# Sequence edits to a minibinder against a response regulator receiver protein from Burkholderiales

The target is a response regulator receiver protein from Burkholderiales.

Target sequence: MDQKDISISVRVFIADDSSLIRERVASMLGASAMTIVGQAETPQDSIEGILAVYPDVVVLDVQLEGGSGLQVLRAIRHAAPDIAFVVFSNSSDPGYRKRYLGAGADGFLDKTHEFDQLAQAVFNASQHTDY

Starting binder sequence: SEKERIRAEIARLEEELEKLVEILRKLLKQILKVQSKIAEAEAMVEAGINVEENKEKIRKLEAILMKLYKKLKVIADKLQAVFIRIEELEERLQ

Predicted complex (target, then binder):
């Protein structure tokens, strides 16, 4: 067993209001030796859960139950700026990509075409918060 | 016993944690409401509706939001400190 793999298990929080998507993300990341430390469907539950478990990376949907992922991103960037965000969206609207990256997201992926890139994006995001 | 004192301290910290979480939930309701009002005003500006009035509204709401974010940071730091302390004490029970 590689000591490096044990010491760098990435802790991931999933904020998405689709149980199917959360299951698929968890399966993908579990196969990549990442740990799902929490999940939530609403902006409030997401912010509360993120601050309670303090993950390395949040996988964030643009649409949440009762609000938007941008609400979560902006609040956490002020409260816990070392937590990284990979936005995972059904929408390829260039406006969403610009808005979320401009607000400080560390990555932006399209669920339809880039699902298989999620584990790499999460790993990259967990490493890029340094400098 | 020492283990009884540790368990009592964990119980006191869990009670503090519960109070912090309640404060956090109330604060988050305020933050989310202000964020939504800003988004509405921003949409009005983009649509060219009452632009100067909505820009002033955004400025005032952003000032309020920044104060709320400062409170969120304080609560977040306190939550983390309490979690760390509980974890330390739980290790001593093992």
């Amino acid at each position: 067993m590689d000591q490096k793999d044990i010491s760098i298990s990435v802790r991931v929080f999933i904020a998405d209001d689709s149980s199917l998507i959360r299951e698929r993300v968890a399966s993908m990341l579990g196969a990549s030796a990442m740990t799902i430390v929490g999940q939530a469907e609403t902006p409030q539950d997401s912010i509360e859960g993120i601050l309670a478990v303090y993950p390395d990376v949040v996988v964030l949907d643009v649409q949440l139950e009762g609000g938007s992922g941008l609400q979560v991103l902006r609040a956490i960037r002020h409260a816990a700026p070392d937590i990284a965000f990979v936005v995972f969206s059904n929408s390829s609207d260039p406006g969403y990509r610009k808005r979320y990256l401009g607000a400080g997201a560390d990555g932006f992926l399209d669920k339809t075409h880039e699902f298989d890139q999620l584990a790499q994006a999460v790993f990259n995001a967990s490493q890029h918060t340094d400098y | 016993s020492e283990k009884e004192r540790i368990r009592a301290e964990i119980a006191r910290l869990e009670e503090e944690l519960e109070k912090l979480v309640e404060i956090l939930r109330k604060l988050l309701k305020q933050i989310l409401k202000v964020q939504s009002k800003i988004a509405e005003a921003e949409a009005m500006v983009e649509a060219g509706i009452n632009v100067e009035e909505n820009k002033e509204k955004i400025r005032k709401l952003e000032a309020i939001l920044m104060k709320l974010y400062k409170k969120l940071k304080v609560i977040a730091d306190k939550l983390q400190a309490v979690f760390i302390r509980i974890e330390e004490l739980e290790e001593r029970l093992q």

The structures described here are computed, and so are the judgments of better or worse binding, which reflect predicted interface quality and have no experimental support.

1. The first mutant combines L28Y in binder helix 1 with Y69F in helix 2. Together the edits are predicted to weaken binding strongly, so the starting design remains the running best. In that design, L28 lies against Q44, I47 and E48 of the target, and Y69 against A75 and H78. The mutant has no reliably modelled placement, so its new contacts cannot be read. One possible reason is that tyrosine is bulkier and more polar than the leucine it replaces, but the pair does not show which edit does the harm.

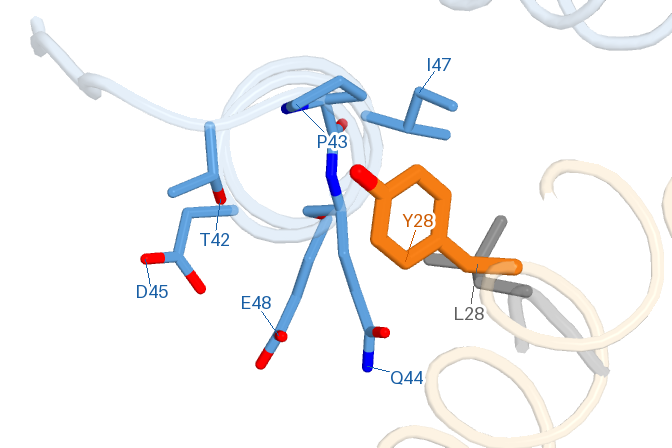
Close-up of L28Y laid onto the earlier design's pose, with the old side chain in gray, the new one in orange and target residues including Q44, I47 and E48 in blue. Only one of the repeated predictions is pictured each time, with dashes for its possible hydrogen bonds; the text goes by what most predictions agree on, which may be fewer bonds.

2. The second mutant carries R25K in helix 1 and E90Q in helix 2. It is predicted to weaken binding strongly and is set aside. R25 packs against target E48 and forms a salt bridge with it, while its backbone hydrogen-bonds to Q44. E90 has no steady contact with the target. Lysine keeps the positive charge that E48 attracts, so charge alone does not account for the result. With no dependable pose for the mutant, the cause stays open.

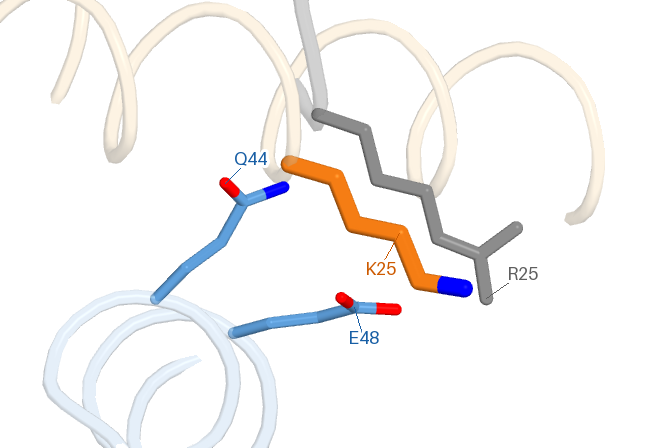
Close-up of R25K laid onto the earlier design's pose, with target residues Q44 and E48.

3. Four edits come together in the next mutant: V21N, Q35L and E46A in helix 1, and Q80H in helix 2. The set is predicted to strengthen binding plainly, and all four edits are carried forward. Q35 packs on target Q71 and its side chain hydrogen-bonds to that residue's backbone; L35 gives up the hydrogen bond but keeps the packing. H80 still packs on Y54, as Q80 did. Position 21 goes from a faint contact with E48 to none that is steady, and position 46 has none before or after. F83 loses its firm packing on A52. These contacts do not explain the gain, nor can it be assigned to one edit.

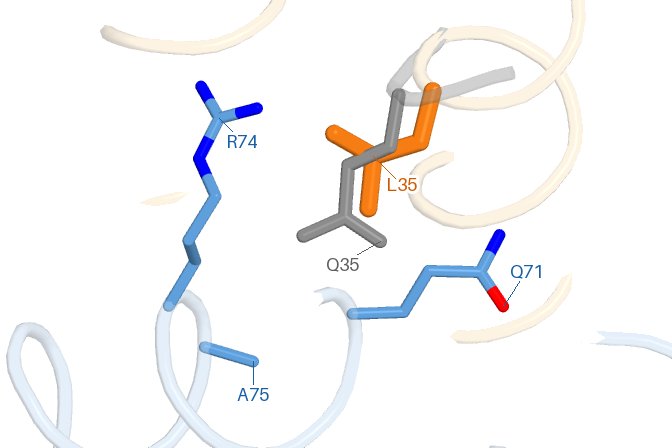
Close-up of Q35L, with target residues Q71, R74 and A75.

4. Starting from that new running best, a mutant changes four positions in helix 2: M66Y, K73L, A76F and H80F. It is predicted to weaken binding strongly, and none of the edits is kept. Beforehand, M66 only grazes target H78, K73 packs on A79, and H80 packs on Y54. A76 lies against L51 and A79, with its backbone hydrogen-bonded to Y54. No trustworthy pose emerges for the mutant. Phenylalanine is much larger than alanine, so crowding at position 76 is a plausible contributor, though the other three edits could matter as much.

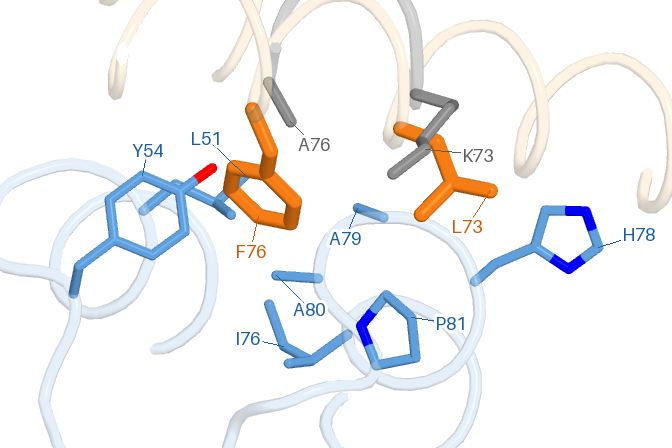
Close-up of A76F and K73L laid onto the earlier design's pose, with target residues including L51, Y54, H78 and A79.

5. The next mutant pairs L35Q in helix 1 with A76R in helix 2. Binding is predicted to weaken strongly, and the running best stands. The modelled binder now sits differently on the target. L35 had packed on Q71, whereas Q35 has only a slight contact with target R24. A76 had packed on L51 and A79; R76 instead forms a salt bridge with D110 and hydrogen bonds with T112 and the backbone of N90. These new polar contacts evidently do not make up for the old arrangement in the prediction. A large, charged arginine probably suits the place of a small alanine poorly, but L35Q may share the blame.

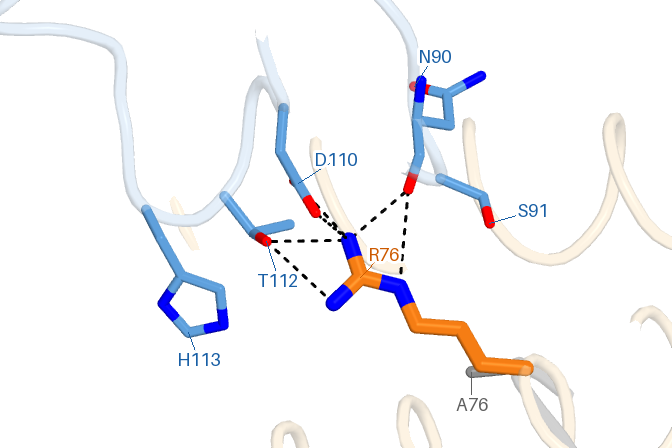
Close-up of A76R, with the old binder laid onto the new pose and target residues including N90, D110 and T112.

6. A single edit, L32N in helix 1, makes up this mutant. It is predicted to weaken binding plainly, and L32 is retained. The leucine packs on P43, Q44 and Q71 of the target; the asparagine keeps no more than a light touch on Q71. The backbone hydrogen bond from R25 to Q44 also disappears. Asparagine is smaller and more polar than leucine, which likely costs hydrophobic packing here. As this edit stands alone, the predicted loss can be attributed to it.

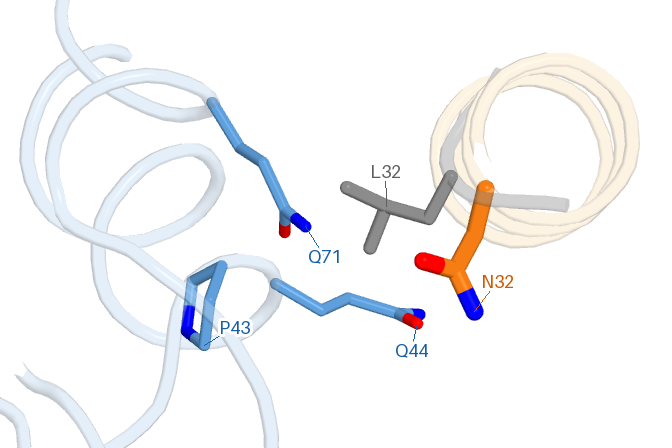
Close-up of L32N, with target residues P43, Q44 and Q71.

7. R25K in helix 1 now appears on its own. Predicted binding is about unchanged, and the running best keeps R25. The backbone hydrogen bond to target Q44 is present with either residue, and K25 also forms a salt bridge with E48. That added contact brings no clear predicted gain. Both side chains are long and positively charged, which probably explains why they are nearly interchangeable beside the acidic E48.

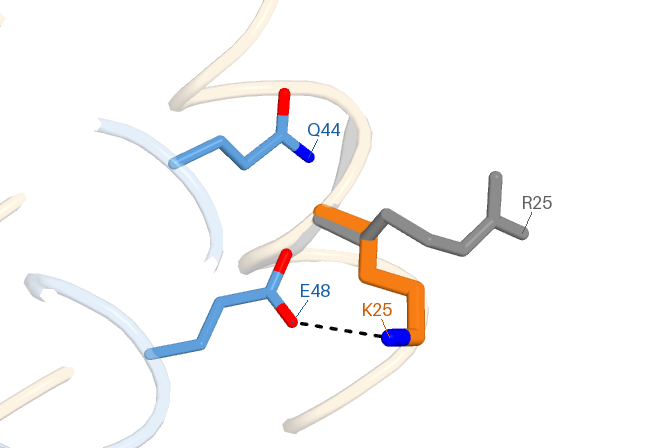
Close-up of R25K, with target residues Q44 and E48.

8. Two helix 1 edits, L28N and L35R, form the next mutant. Binding is predicted to stay about the same, so the edits are not adopted. The binder's pose nevertheless changes. L28 had packed on Q44, I47 and E48, while N28 packs on L51 and hydrogen-bonds through its side chain to the backbone of A79. L35 had packed on Q71; the side chain of R35 instead hydrogen-bonds to the backbone of A52. The new polar contacts may offset the lost packing, but because the pose shifts, this says little about how either side chain would fare in the original arrangement.

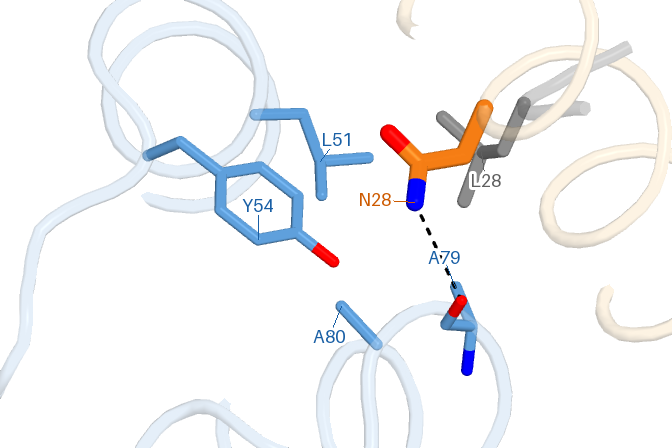
Close-up of L28N, with the old binder laid onto the new pose and target residues L51, Y54, A79 and A80.

9. This mutant joins L28A and L35M in helix 1 to Y69E and H80F in helix 2. It is predicted to weaken binding strongly, and the running best is unchanged. The residues being replaced pack on distinct parts of the target: L28 on Q44, I47 and E48; L35 on Q71; Y69 on A75 and H78; and H80 on Y54. The mutant's own contacts cannot be trusted, as its placement is uncertain. Alanine offers less hydrophobic surface than leucine, and glutamate swaps an aromatic ring for a charge, so lost packing is a reasonable inference. The share of each edit is unknown.

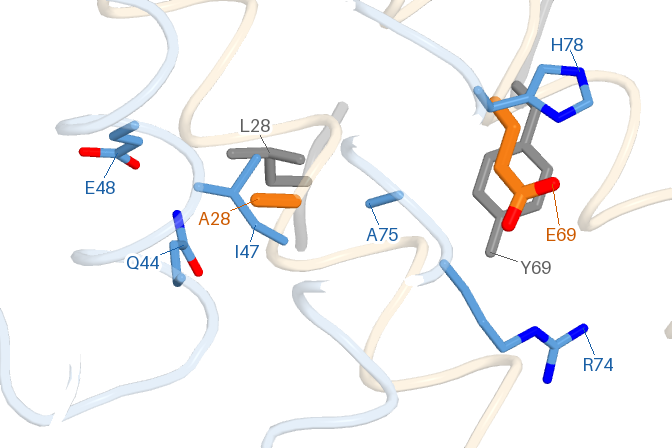
Close-up of L28A and Y69E laid onto the earlier design's pose, with target residues including I47, E48, A75 and H78.

10. F83L, near the end of the helix 2 contact surface, is tested alone. It is predicted to strengthen binding plainly and joins the running best. F83 makes only marginal contact with target A52 and V53, whereas L83 packs firmly on A52. Leucine is smaller than phenylalanine yet still hydrophobic, which may suit the small alanine better. Since nothing else changes, the predicted gain belongs to this edit.

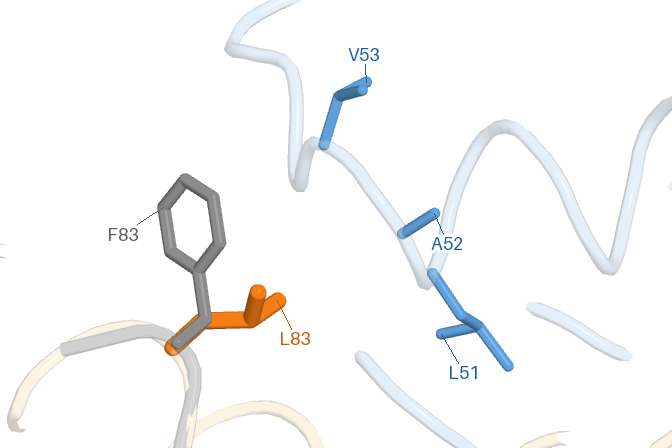
Close-up of F83L, with target residues L51, A52 and V53.

11. With L83 in place, R25K is tried again by itself. Predicted binding once more stays about the same, and R25 remains. Both versions keep the backbone hydrogen bond to target Q44, but K25 lacks the packing that R25 has on E48. The shared positive charge may help explain why this loss has no clear predicted effect.

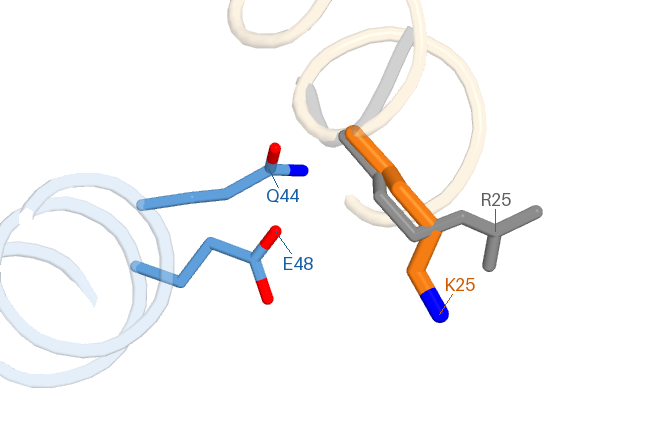
Close-up of R25K, with target residues Q44 and E48.

12. The next mutant has one edit, L72V in helix 2. Binding is predicted to weaken strongly, and L72 is kept. This leucine packs on target A75 and A79; with valine, the model yields no dependable pose. Valine is also hydrophobic but smaller, so it probably fills the space beside the two alanines less well. The size of the predicted loss, from such a modest edit, marks the position as sensitive.

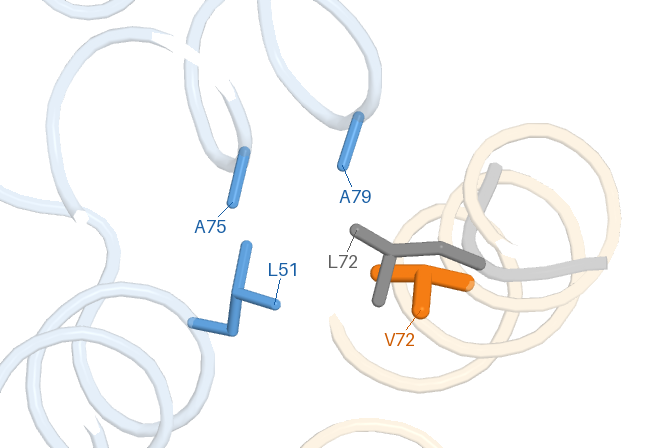
Close-up of L72V, with target residues L51, A75 and A79.

13. Here R25G and L35F in helix 1 are combined with Y69L and L72Y in helix 2. The mutant is predicted to weaken binding strongly, leaving the running best as it was. R25 packs on E48 and hydrogen-bonds through its backbone to Q44, L35 packs on Q71, Y69 on A75 and H78, and L72 on A75 and A79. None of the replacement contacts can be read with confidence. Glycine removes a positive charge near E48, and the other edits alter size or aromaticity, so several causes are possible and none is isolated.

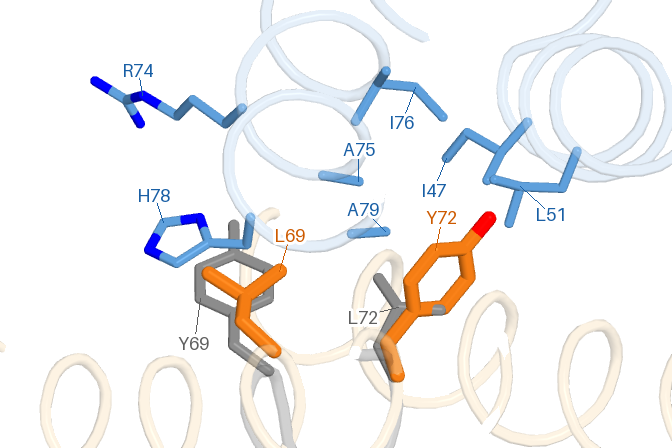
Close-up of L72Y and Y69L laid onto the earlier design's pose, with target residues including A75, H78 and A79.

14. Q30P in helix 1 and L79Q in helix 2 come next. Together they are predicted to strengthen binding plainly, and both are carried forward. P30, like Q30, has no steady contact with the target, and Q79 gains only a faint one with L51. The larger changes lie elsewhere: R25 forms a salt bridge with E48, E42 forms one with R74, and the backbone of L32 hydrogen-bonds to Q71, while L28 no longer packs on E48. The paired opposite charges may contribute to the gain, but how the two edits bring them about is unclear.

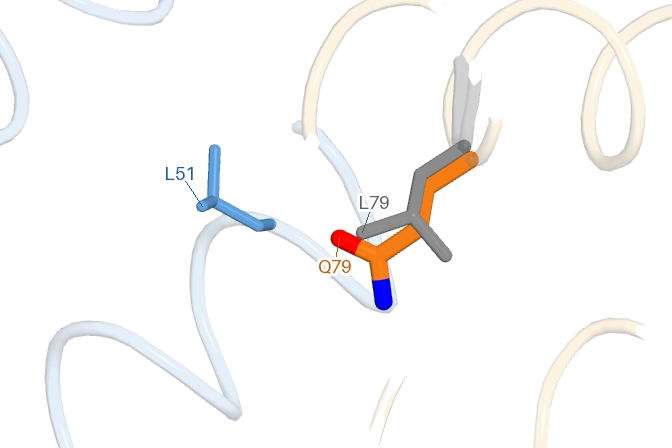
Close-up of L79Q, with target residue L51.

15. The next mutant contains E42V in helix 1 and Y69M in helix 2. It is predicted to weaken binding strongly, so neither edit is retained. E42 has a salt bridge with target R74. Y69 packs on A75 and H78, and its side chain hydrogen-bonds to the backbone of R74. Valine cannot form the salt bridge, and methionine lacks tyrosine's hydroxyl and ring, so either loss could matter. The mutant's pose is too uncertain to separate them.

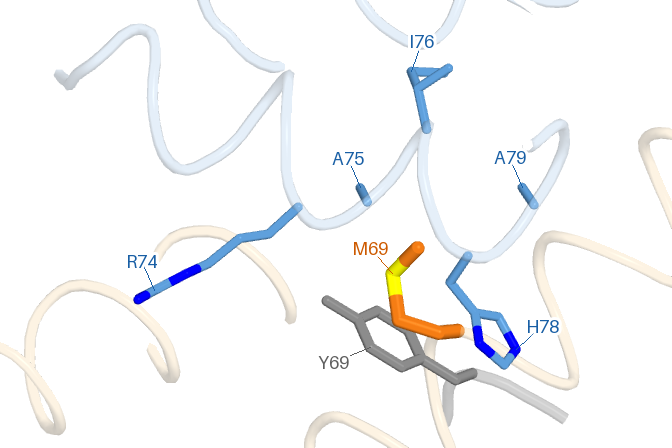
Close-up of Y69M laid onto the earlier design's pose, with target residues including R74, A75 and H78.

16. K29Y in helix 1 and L83Y in helix 2 make up this mutant. The pair is predicted to weaken binding strongly, and the running best is again unchanged. K29 has just a slight contact with target Q44, while L83 packs on A52. No reliable pose is available to show what the tyrosines do. Tyrosine is larger and more polar than leucine, which may suit the spot beside A52 poorly, but K29Y could also be responsible.

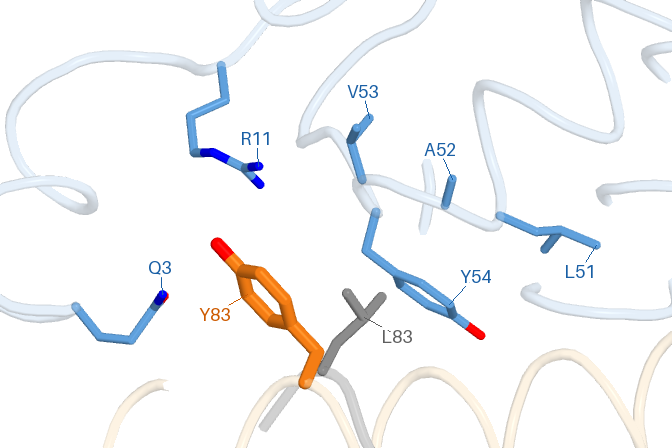
Close-up of L83Y laid onto the earlier design's pose, with target residues including L51, A52, V53 and Y54.

The overall best is therefore the mutant with Q30P and L79Q, which also carries V21N, Q35L, E46A, Q80H and F83L. It is predicted to bind far more strongly than the starting design.

Final binder sequence: SEKERIRAEIARLEEELEKLNEILRKLLKPILKVLSKIAEAEAMVAAGINVEENKEKIRKLEAILMKLYKKLKVIADKQHAVLIRIEELEERLQ

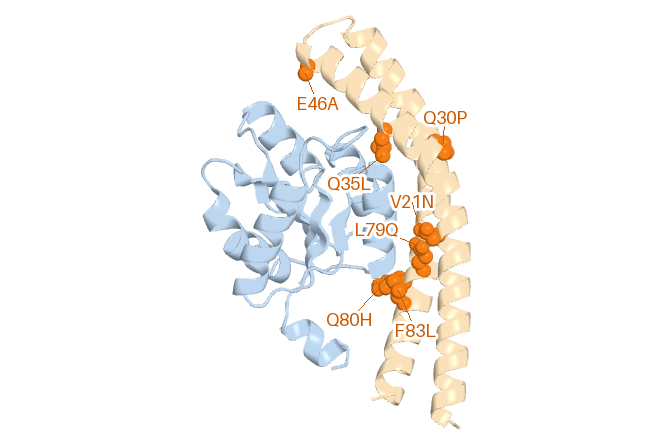
The whole final complex, with the target in pale blue, the binder in pale orange and the side chains that differ from the start as orange spheres.

Overall, the predictions favor a two-helix hydrophobic surface edged with matched charges. On helix 1, L32 should stay hydrophobic against P43, Q44 and Q71, since L32N alone is predicted to weaken binding. L28 and L35 also supply packing, but their replacements were only tried in combinations, and L28N with L35R holds its own in a different pose. On helix 2, L72 is the most clearly sensitive position: even valine is predicted to be costly beside A75 and A79. Position 83 favors leucine over phenylalanine against A52, with tyrosine doubtful. Y69 is best kept for its contacts with R74, A75 and H78, and A76 is best kept small near L51 and A79, though no edit at either position was tested alone. Near E48, position 25 accepts arginine or lysine, and an acidic residue at 42 can pair with R74. The main things to avoid are polar replacements at L32, shortening L72 and, more tentatively, bulk or charge at A76.